Designing a minibinder against a Bacteroidota helix-turn-helix protein

The target is a helix-turn-helix protein from Bacteroidota, and the sequence used here may be just one domain of it.

Target sequence: MANFGYYIKIEREKREWTQTEFGAKIGINTSAISRIENGNQYFSKSKLKKLADLFQTDIQTVTDLFFADKFARESFKYKCSDTVFKVAEETAIYIKNGNSIQR

The starting binder, 91 residues long: SVAERVRRLLREIIEAYKKAKRAIAEGAPEEEIDRLVREFERRFRRLLLVGIRGGRKMTEEERRAFIRAVFLASMYALGLEELRRRARRRR

Folding the sequences together gives this model.
């Protein structure tokens, strides 16, 4: 399973933590950690900051990994057309070039 | 560099996907398909490790390349799981 749960598993294993030990550190029970790592449950968005701190890594990178996984899984599950990704990319480029969609 | 390693690993992931997809389409034994899927997963693990080791030292360009590669690899992984599921239903 190549997803955000797999990223969490690699970071945990690198630190030689059990699922129970990691769960205690992040405030999630062991069975939920197992489901998250196997891709059967999404990680909690509200805990991304704590996860980044725990893994001593960049919050932007962890957040991007989380949403990239969510977009991939949801778009695949509902068979979204390529149009959605093209529009999202164009919108991001538009905003990055100093334009605001809130205008 | 991080960008070069990311590009190389993404190519390897795509090639591993193609091999597993072909094996599924040709009705290869489950053991062979399992082996090919593990090869795909091993490369995906290596890709993730590049970003983990890079950490905050990655430039914005390198981080973007890494996240893009992870997203694409994830789409290939989902496609592979679906192909296996369909093949099992068809016998």
């Amino acid at each position: 399973m190549a997803n955000f749960g797999y990223y969490i598993k690699i970071e945990r294993e690198k630190r030689e933590w059990t699922q129970t030990e990691f769960g205690a550190k992040i405030g999630i029970n062991t069975s939920a950690i197992s489901r998250i790592e196997n891709g059967n449950q999404y990680f909690s968005k509200s805990k991304l900051k704590k996860l980044a701190d725990l893994f001593q890594t960049d919050i932007q990178t962890v957040t991007d990994l989380f949403f990239a996984d969510k977009f991939a899984r949801e778009s695949f599950k509902y068979k979204c057309s390529d149009t959605v990704f093209k529009v999202a990319e164009e919108t991001a480029i538009y905003i990055k070039n100093g334009n605001s969609i809130q205008r | 560099s991080v960008a070069e390693r990311v590009r190389r690993l993404l190519r390897e992931i795509i090639e591993a996907y193609k091999k597993a997809k072909r094996a599924i389409a040709e009705g290869a034994p489950e053991e062979e398909i399992d082996r090919l899927v593990r090869e795909f997963e091993r490369r995906f693990r290596r890709l993730l490790l590049v970003g983990i080791r890079g950490g905050r030292k990655m430039t914005e360009e390198e981080r973007r390349a890494f996240i893009r590669a992870v997203f694409l690899a994830s789409m290939y992984a989902l496609g592979l799981e679906e192909l296996r599921r369909r093949a099992r239903r068809r016998r």

The site takes in the target's N-terminal M1, A2 and N3, the nearby helical residues from Y6 to K14, and a mostly helical region between T57 and K96. The binder faces it with its second and third helices. All structures and binding outcomes here come from computation, and none has been measured. Every substitution is in the binder, and each design is compared with the working design, the best one so far.

1. What do S74D+A77S do to the starting binder? The score is essentially unchanged, so neither is kept. In helix 3, S74 only grazes the target's A2 and A72, whereas D74 rests against N3 and A72 but brings its negative charge near the target's D69. S77 trades alanine's faint contact with A2 for packing against M1. Added contact and charge repulsion may offset each other.

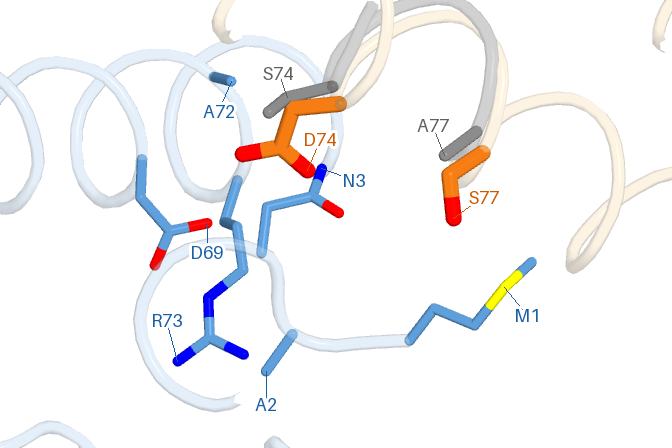
S74D+A77S near target M1, A2, N3, D69 and A72, with old side chains in gray, new ones in orange and target residues in blue. Dashes in these pictures mark polar contacts in a single prediction; the description keeps to bonds found in a majority of the models.

2. How does A77H+E82G compare? It comes out about level and is not adopted. H77 lies against the target's M1 and hydrogen-bonds to its backbone, while glycine gives up the contact E82 makes with the target's F76. Elsewhere, binder R63 moves its salt bridge from target D58 to D64 and loses a hydrogen bond to T61. Gains and losses may cancel, or each may matter little.

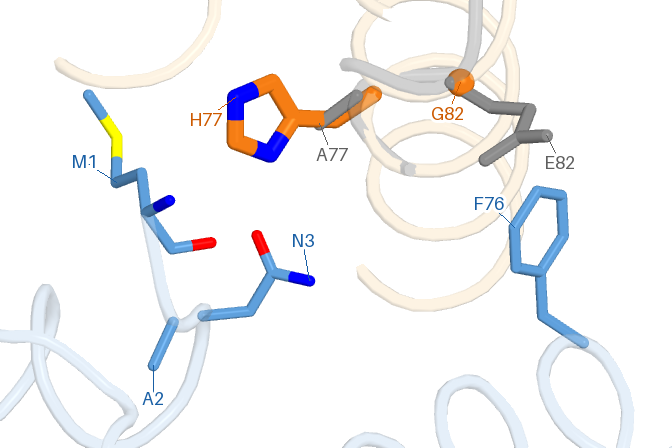
A77H+E82G with target M1, A2, N3 and F76.

3. What follows from E41L+L78W? This design is inferior by the score and is set aside. L41, in helix 2, meets the target's M1 more fully than glutamate does. In helix 3, however, L78 lies across the target's A72, R73 and F76, and tryptophan retains only R73. The large ring may fit this patch poorly, though its effect cannot be separated from that of E41L.

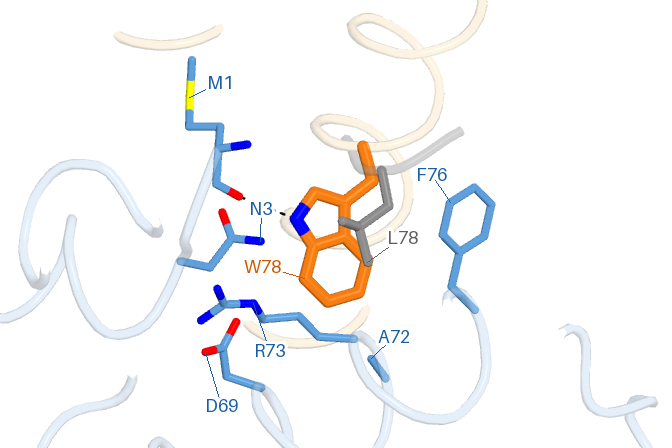
L78W with target A72, R73 and F76.

4. What about R64P+E81L, both in helix 3? The pair is predicted to weaken binding and is dropped. Proline removes the positive charge that R64 holds near the target's K96, and L81 improves on glutamate's marginal contact with M1. Both look helpful, so the contacts do not explain the result. Proline lacks the backbone NH needed for helical hydrogen bonding and may disturb the helix.

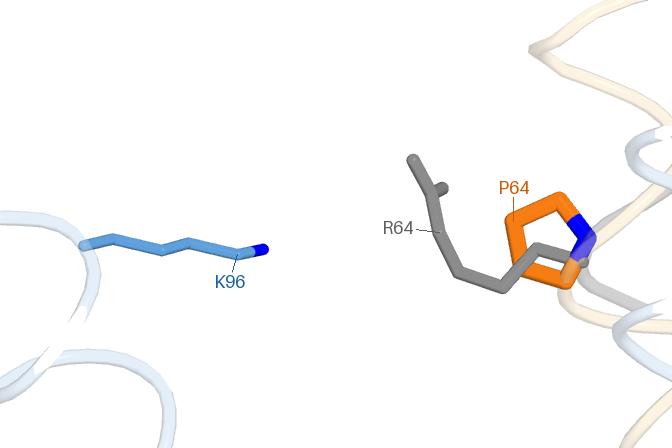
R64P beside target K96.

5. How does the binder respond to I13T+F66Y? Predicted binding weakens, and the working design stands. Position 13, in helix 1, has no lasting target contact with either residue, and Y66 sits against the target's L65 just as F66 does. The contacts give little explanation. A hydroxyl may be unwelcome beside that leucine, or threonine may support the binder's fold less well.

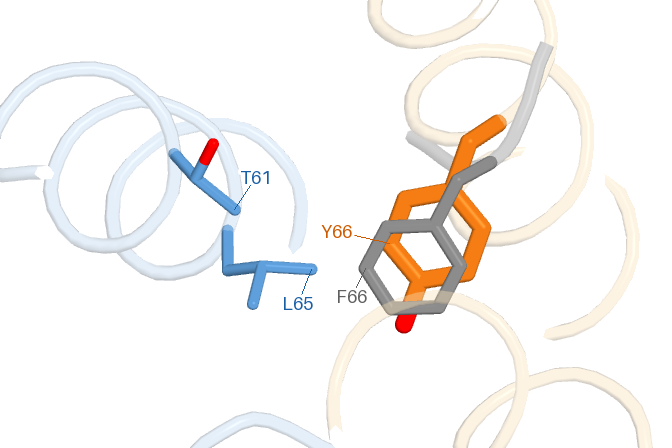
F66Y with target T61 and L65.

6. What happens with I67H+L78D? The design is far inferior by the score and is discarded. The prediction finds no reliable placement for the binder, so new contacts cannot be read. In the working design, I67 lies against the target's D64 and L65, and L78 covers A72, R73 and F76. Putting polar groups at both nonpolar contacts plausibly undermines helix 3's hold.

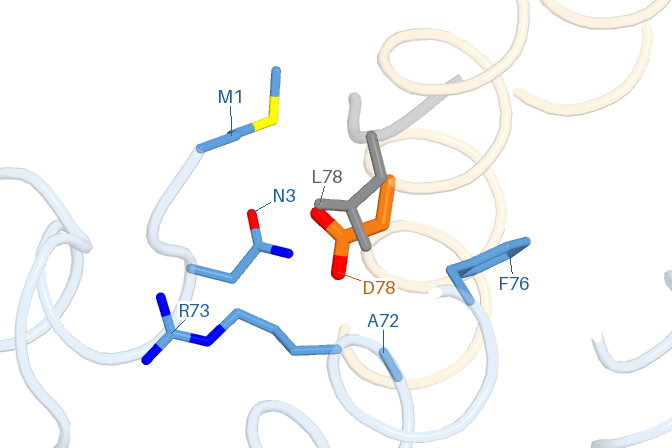
L78D with target A72, R73 and F76.

7. Where does L78F+G79D leave the design? It is predicted to weaken binding and is not kept. F78 reaches the same target residues as leucine, A72, R73 and F76, and D79 only brushes F76, as glycine does. Binder R63 again swaps D58 for D64 and loses T61, but that also happens in design 2 without a penalty. The cause is unclear, though a bulkier ring or a charge beside F76 could contribute.

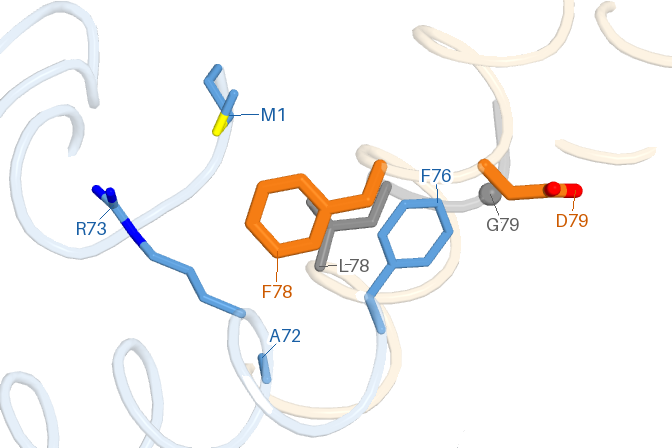
L78F+G79D with target A72, R73 and F76.

8. What is the effect of R45E+I52V in helix 2? The result is superior by the score and becomes the working design. E45 keeps arginine's contact with the target's I10 but lets go of Y6. The smaller V52 touches T57 in place of Y7 and E11. Further along the helix, binder V37, F40 and E41 now lie against the target's M1. Shorter side chains may let the helix settle closer to the N-terminus, but neither substitution is tested alone.

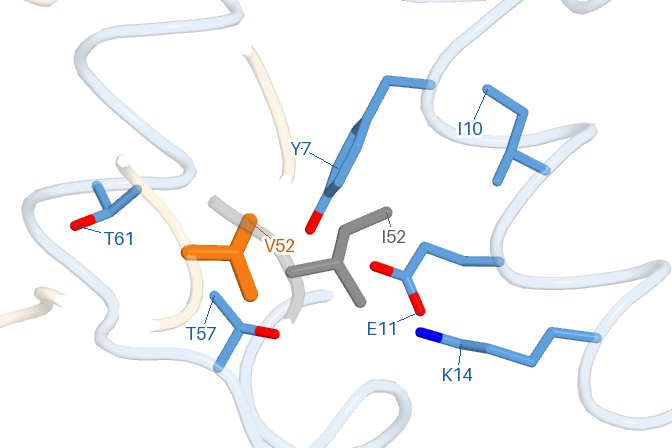
I52V with target Y7, E11 and T57.

9. With those in place, how does R56E+F71Y+E82M fare? It is inferior by the score, so none of the three is retained. The binder's loop residue R56 now has a salt bridge to target D58, and glutamate loses that contact, as expected of like charges. Binder Y71 keeps phenylalanine's partners, the target's A68, F71, A72 and F85, and M82 still meets F76. The charge reversal is the visible loss, though a hydroxyl in the nonpolar pocket may also cost something.

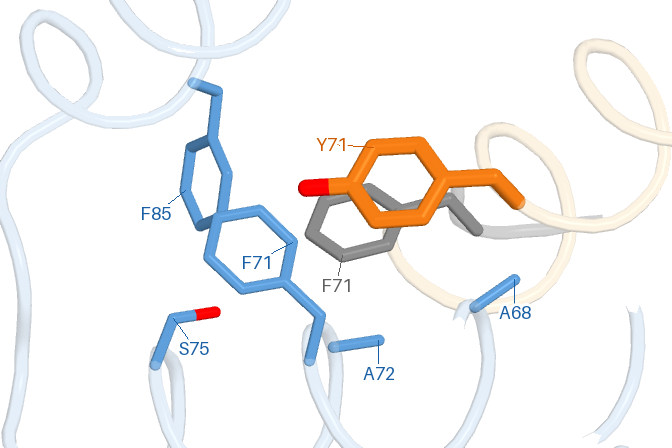
F71Y among target A68, F71, A72 and F85.

10. What comes of E41Q+S74D? Binding is predicted to weaken, and the working design stays. Q41 keeps the target's M1 and Y6 and adds a hydrogen bond to the M1 backbone. D74 gives up the hydrogen bond that S74 now makes to the backbone of target A2, and sits against A72, near the negative D69. The binder's R56 also loses its salt bridge. These polar losses may outweigh the gain.

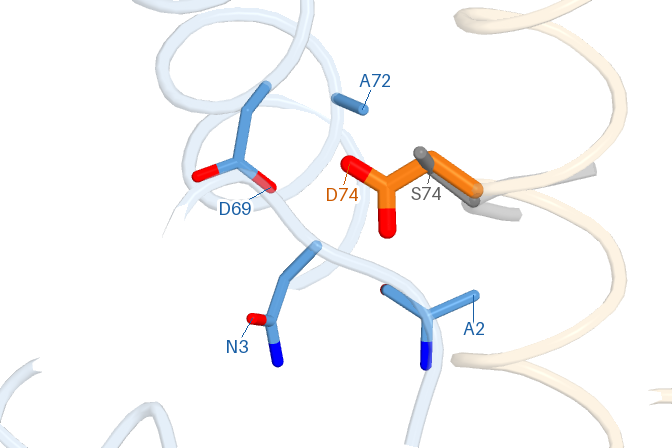
S74D with target A2, N3, D69 and A72.

11. What do R63F+I67V+F71D, all in helix 3, produce? Predicted binding weakens sharply, and the design is dropped. No dependable complex emerges. In the working design, R63 forms salt bridges with the target's D58 and D64 and a hydrogen bond with T61, which phenylalanine cannot replace. Valine shortens the side chain facing D64, and aspartate puts a charge where binder F71 fills a nonpolar pocket. Any of these could be responsible.

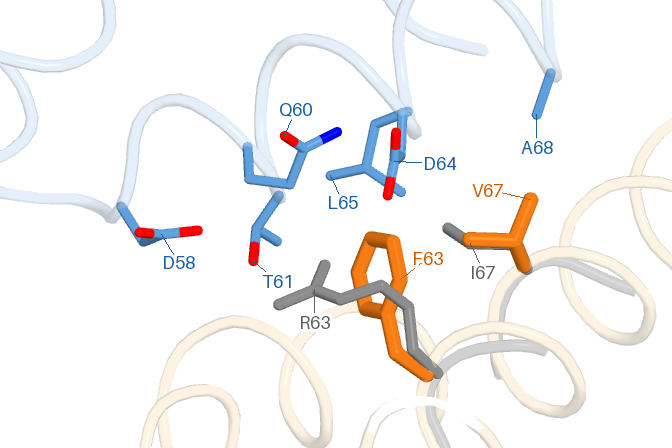
R63F+I67V, laid onto the earlier design's pose, with target D58, Q60, T61, D64 and L65.

12. How does V52L+E60D+F71M turn out? It is far inferior by the score and goes no further. L52 contacts the target's Y7 instead of T57. D60, one carbon shorter than glutamate, loses the salt bridge to the target's K96. M71 keeps target A68, F71 and F85 but misses A72. Both the reach of glutamate and the broad face of phenylalanine may matter here.

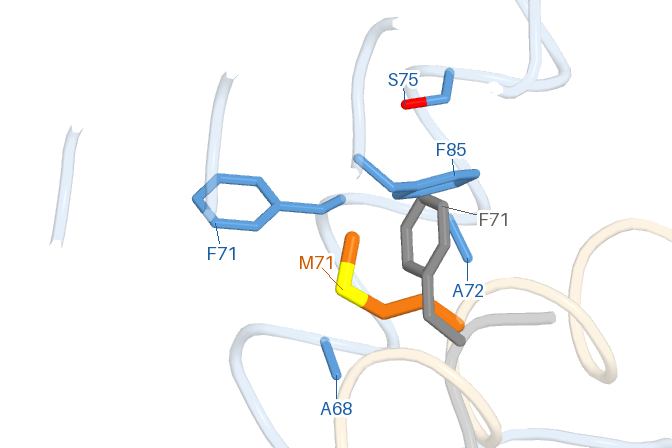
F71M with target A68, F71, A72 and F85.

13. What is the result of G51N+A73L? The pair is predicted to weaken binding greatly and is left behind. The binder cannot be placed with confidence. Before the change, G51 in helix 2 only skims the target's T61, and A73 in helix 3 only skims A2. Such light contacts may mark tight spaces, where larger side chains would crowd the target or the binder's own helices.

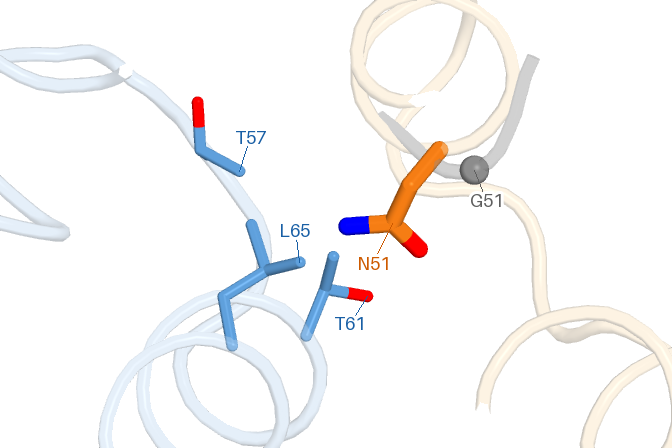
G51N, laid onto the earlier design's pose, with target T57, T61 and L65.

14. How does L48G+R63A+F71M perform? By the score it is far inferior, and the working design is unchanged. The predicted arrangement is too uncertain to interpret. Glycine removes the leucine that spans the target's Y7, I10 and L65, alanine removes the charged group serving D58, T61 and D64, and methionine replaces the ring in the pocket. With so much changed, no single loss can be blamed.

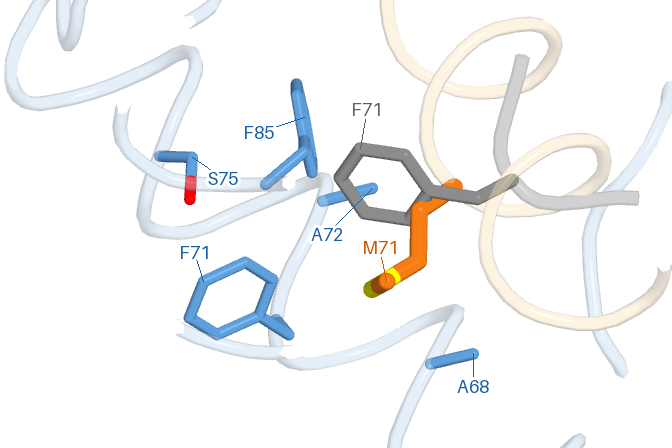
F71M with target A68, F71, A72, S75 and F85.

15. What does E41Q+L49E+S74D do? It is predicted to strengthen binding, and all three substitutions enter the working design. Q41 again hydrogen-bonds to the backbone of target M1, and D74, still near D69, now touches N3 as well as A72. Only L49E distinguishes this from design 10, so it makes the difference in this background. Yet E49, like leucine, has only faint contact with the target's K14. Longer-range attraction to that lysine is possible, but the contacts do not settle it.

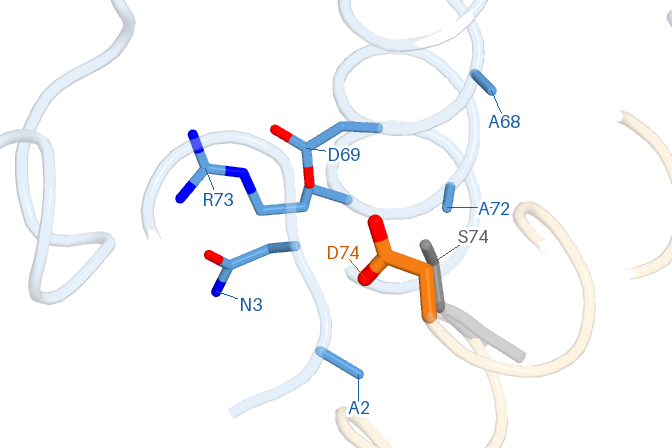
S74D with target A2, N3, A68, D69, A72 and R73.

16. What happens under F40A+A77I? Predicted binding weakens by a large margin, so both are rejected. Binder F40 and A77 each lie against the target's M1 and A2. A40 loses both contacts, and I77 scarcely reaches M1. The binder shifts, and Q41 loses its hydrogen bond. Position 77 accepts serine and histidine in earlier pairs, so the cause may be the missing ring at 40, isoleucine's branched shape, or both.

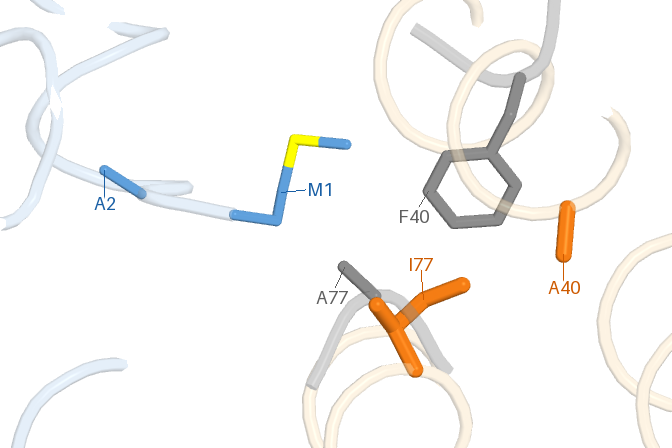
A77I+F40A with target M1 and A2.

17. How does V37M+M75R compare? It is superior by the score and becomes the working design. M37, in helix 2, stays against the target's M1. R75, in helix 3, keeps methionine's contacts with target A72 and F76, extends to F85 and hydrogen-bonds to S75. Arginine's long hydrocarbon stem can cover nonpolar surface while its tip finds a polar partner. That may explain the gain, although V37M could share in it.

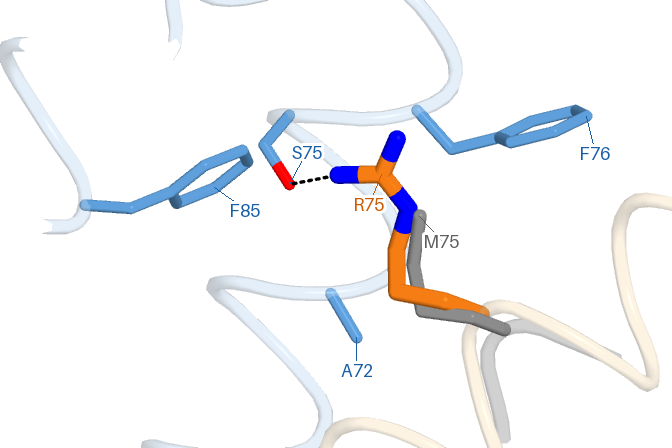
M75R with target A72, S75, F76 and F85.

Design 17 is the best overall, carrying V37M+E41Q+R45E+L49E+I52V+S74D+M75R. It is far superior to the starting binder by the score, and its interface is predicted with confidence.

Its sequence: SVAERVRRLLREIIEAYKKAKRAIAEGAPEEEIDRLMREFQRRFERLLEVGVRGGRKMTEEERRAFIRAVFLADRYALGLEELRRRARRRR

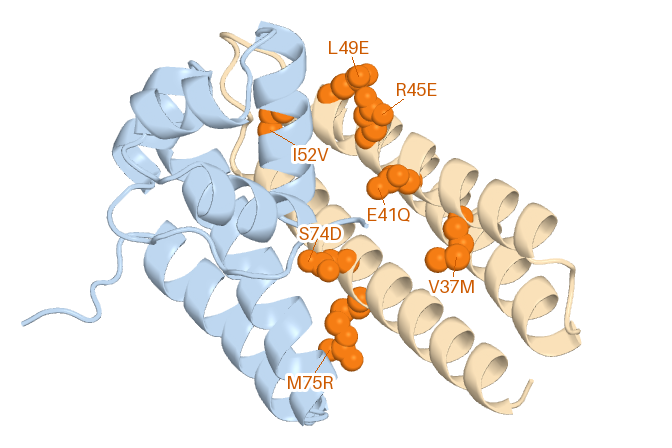
The whole final complex, with the target in pale blue, the binder in pale orange and side chains that differ from the start as orange spheres.

What does this target want from a binder? The predictions favor a largely nonpolar face on helix 3, though most evidence comes from combined substitutions. Binder F71 fills the pocket formed by target A68, F71, A72 and F85. Binder F66, I67 and V70 cover L65, and L78 lies against R73 and F76. Long charged side chains suit the borders: binder R63 for target D58, T61 and D64, E60 for K96, and R75 for S75 and the neighboring rings.

On helix 2, the predictions favor enclosing the target's M1 and A2 with binder M37, F40 and F44, with Q41 bonding to the M1 backbone. Binder L48 and V52 meet the target's Y7, while E45 touches I10 and hydrogen-bonds to Y6. Glutamate is favored at 49, at least alongside Q41 and D74.

The predictions disfavor designs that replace binder F71, L78 or R63, shorten E60, remove the ring of F40, enlarge G51 and A73 together, or put proline at 64 in helix 3. Added contacts alone do not reliably improve predicted binding.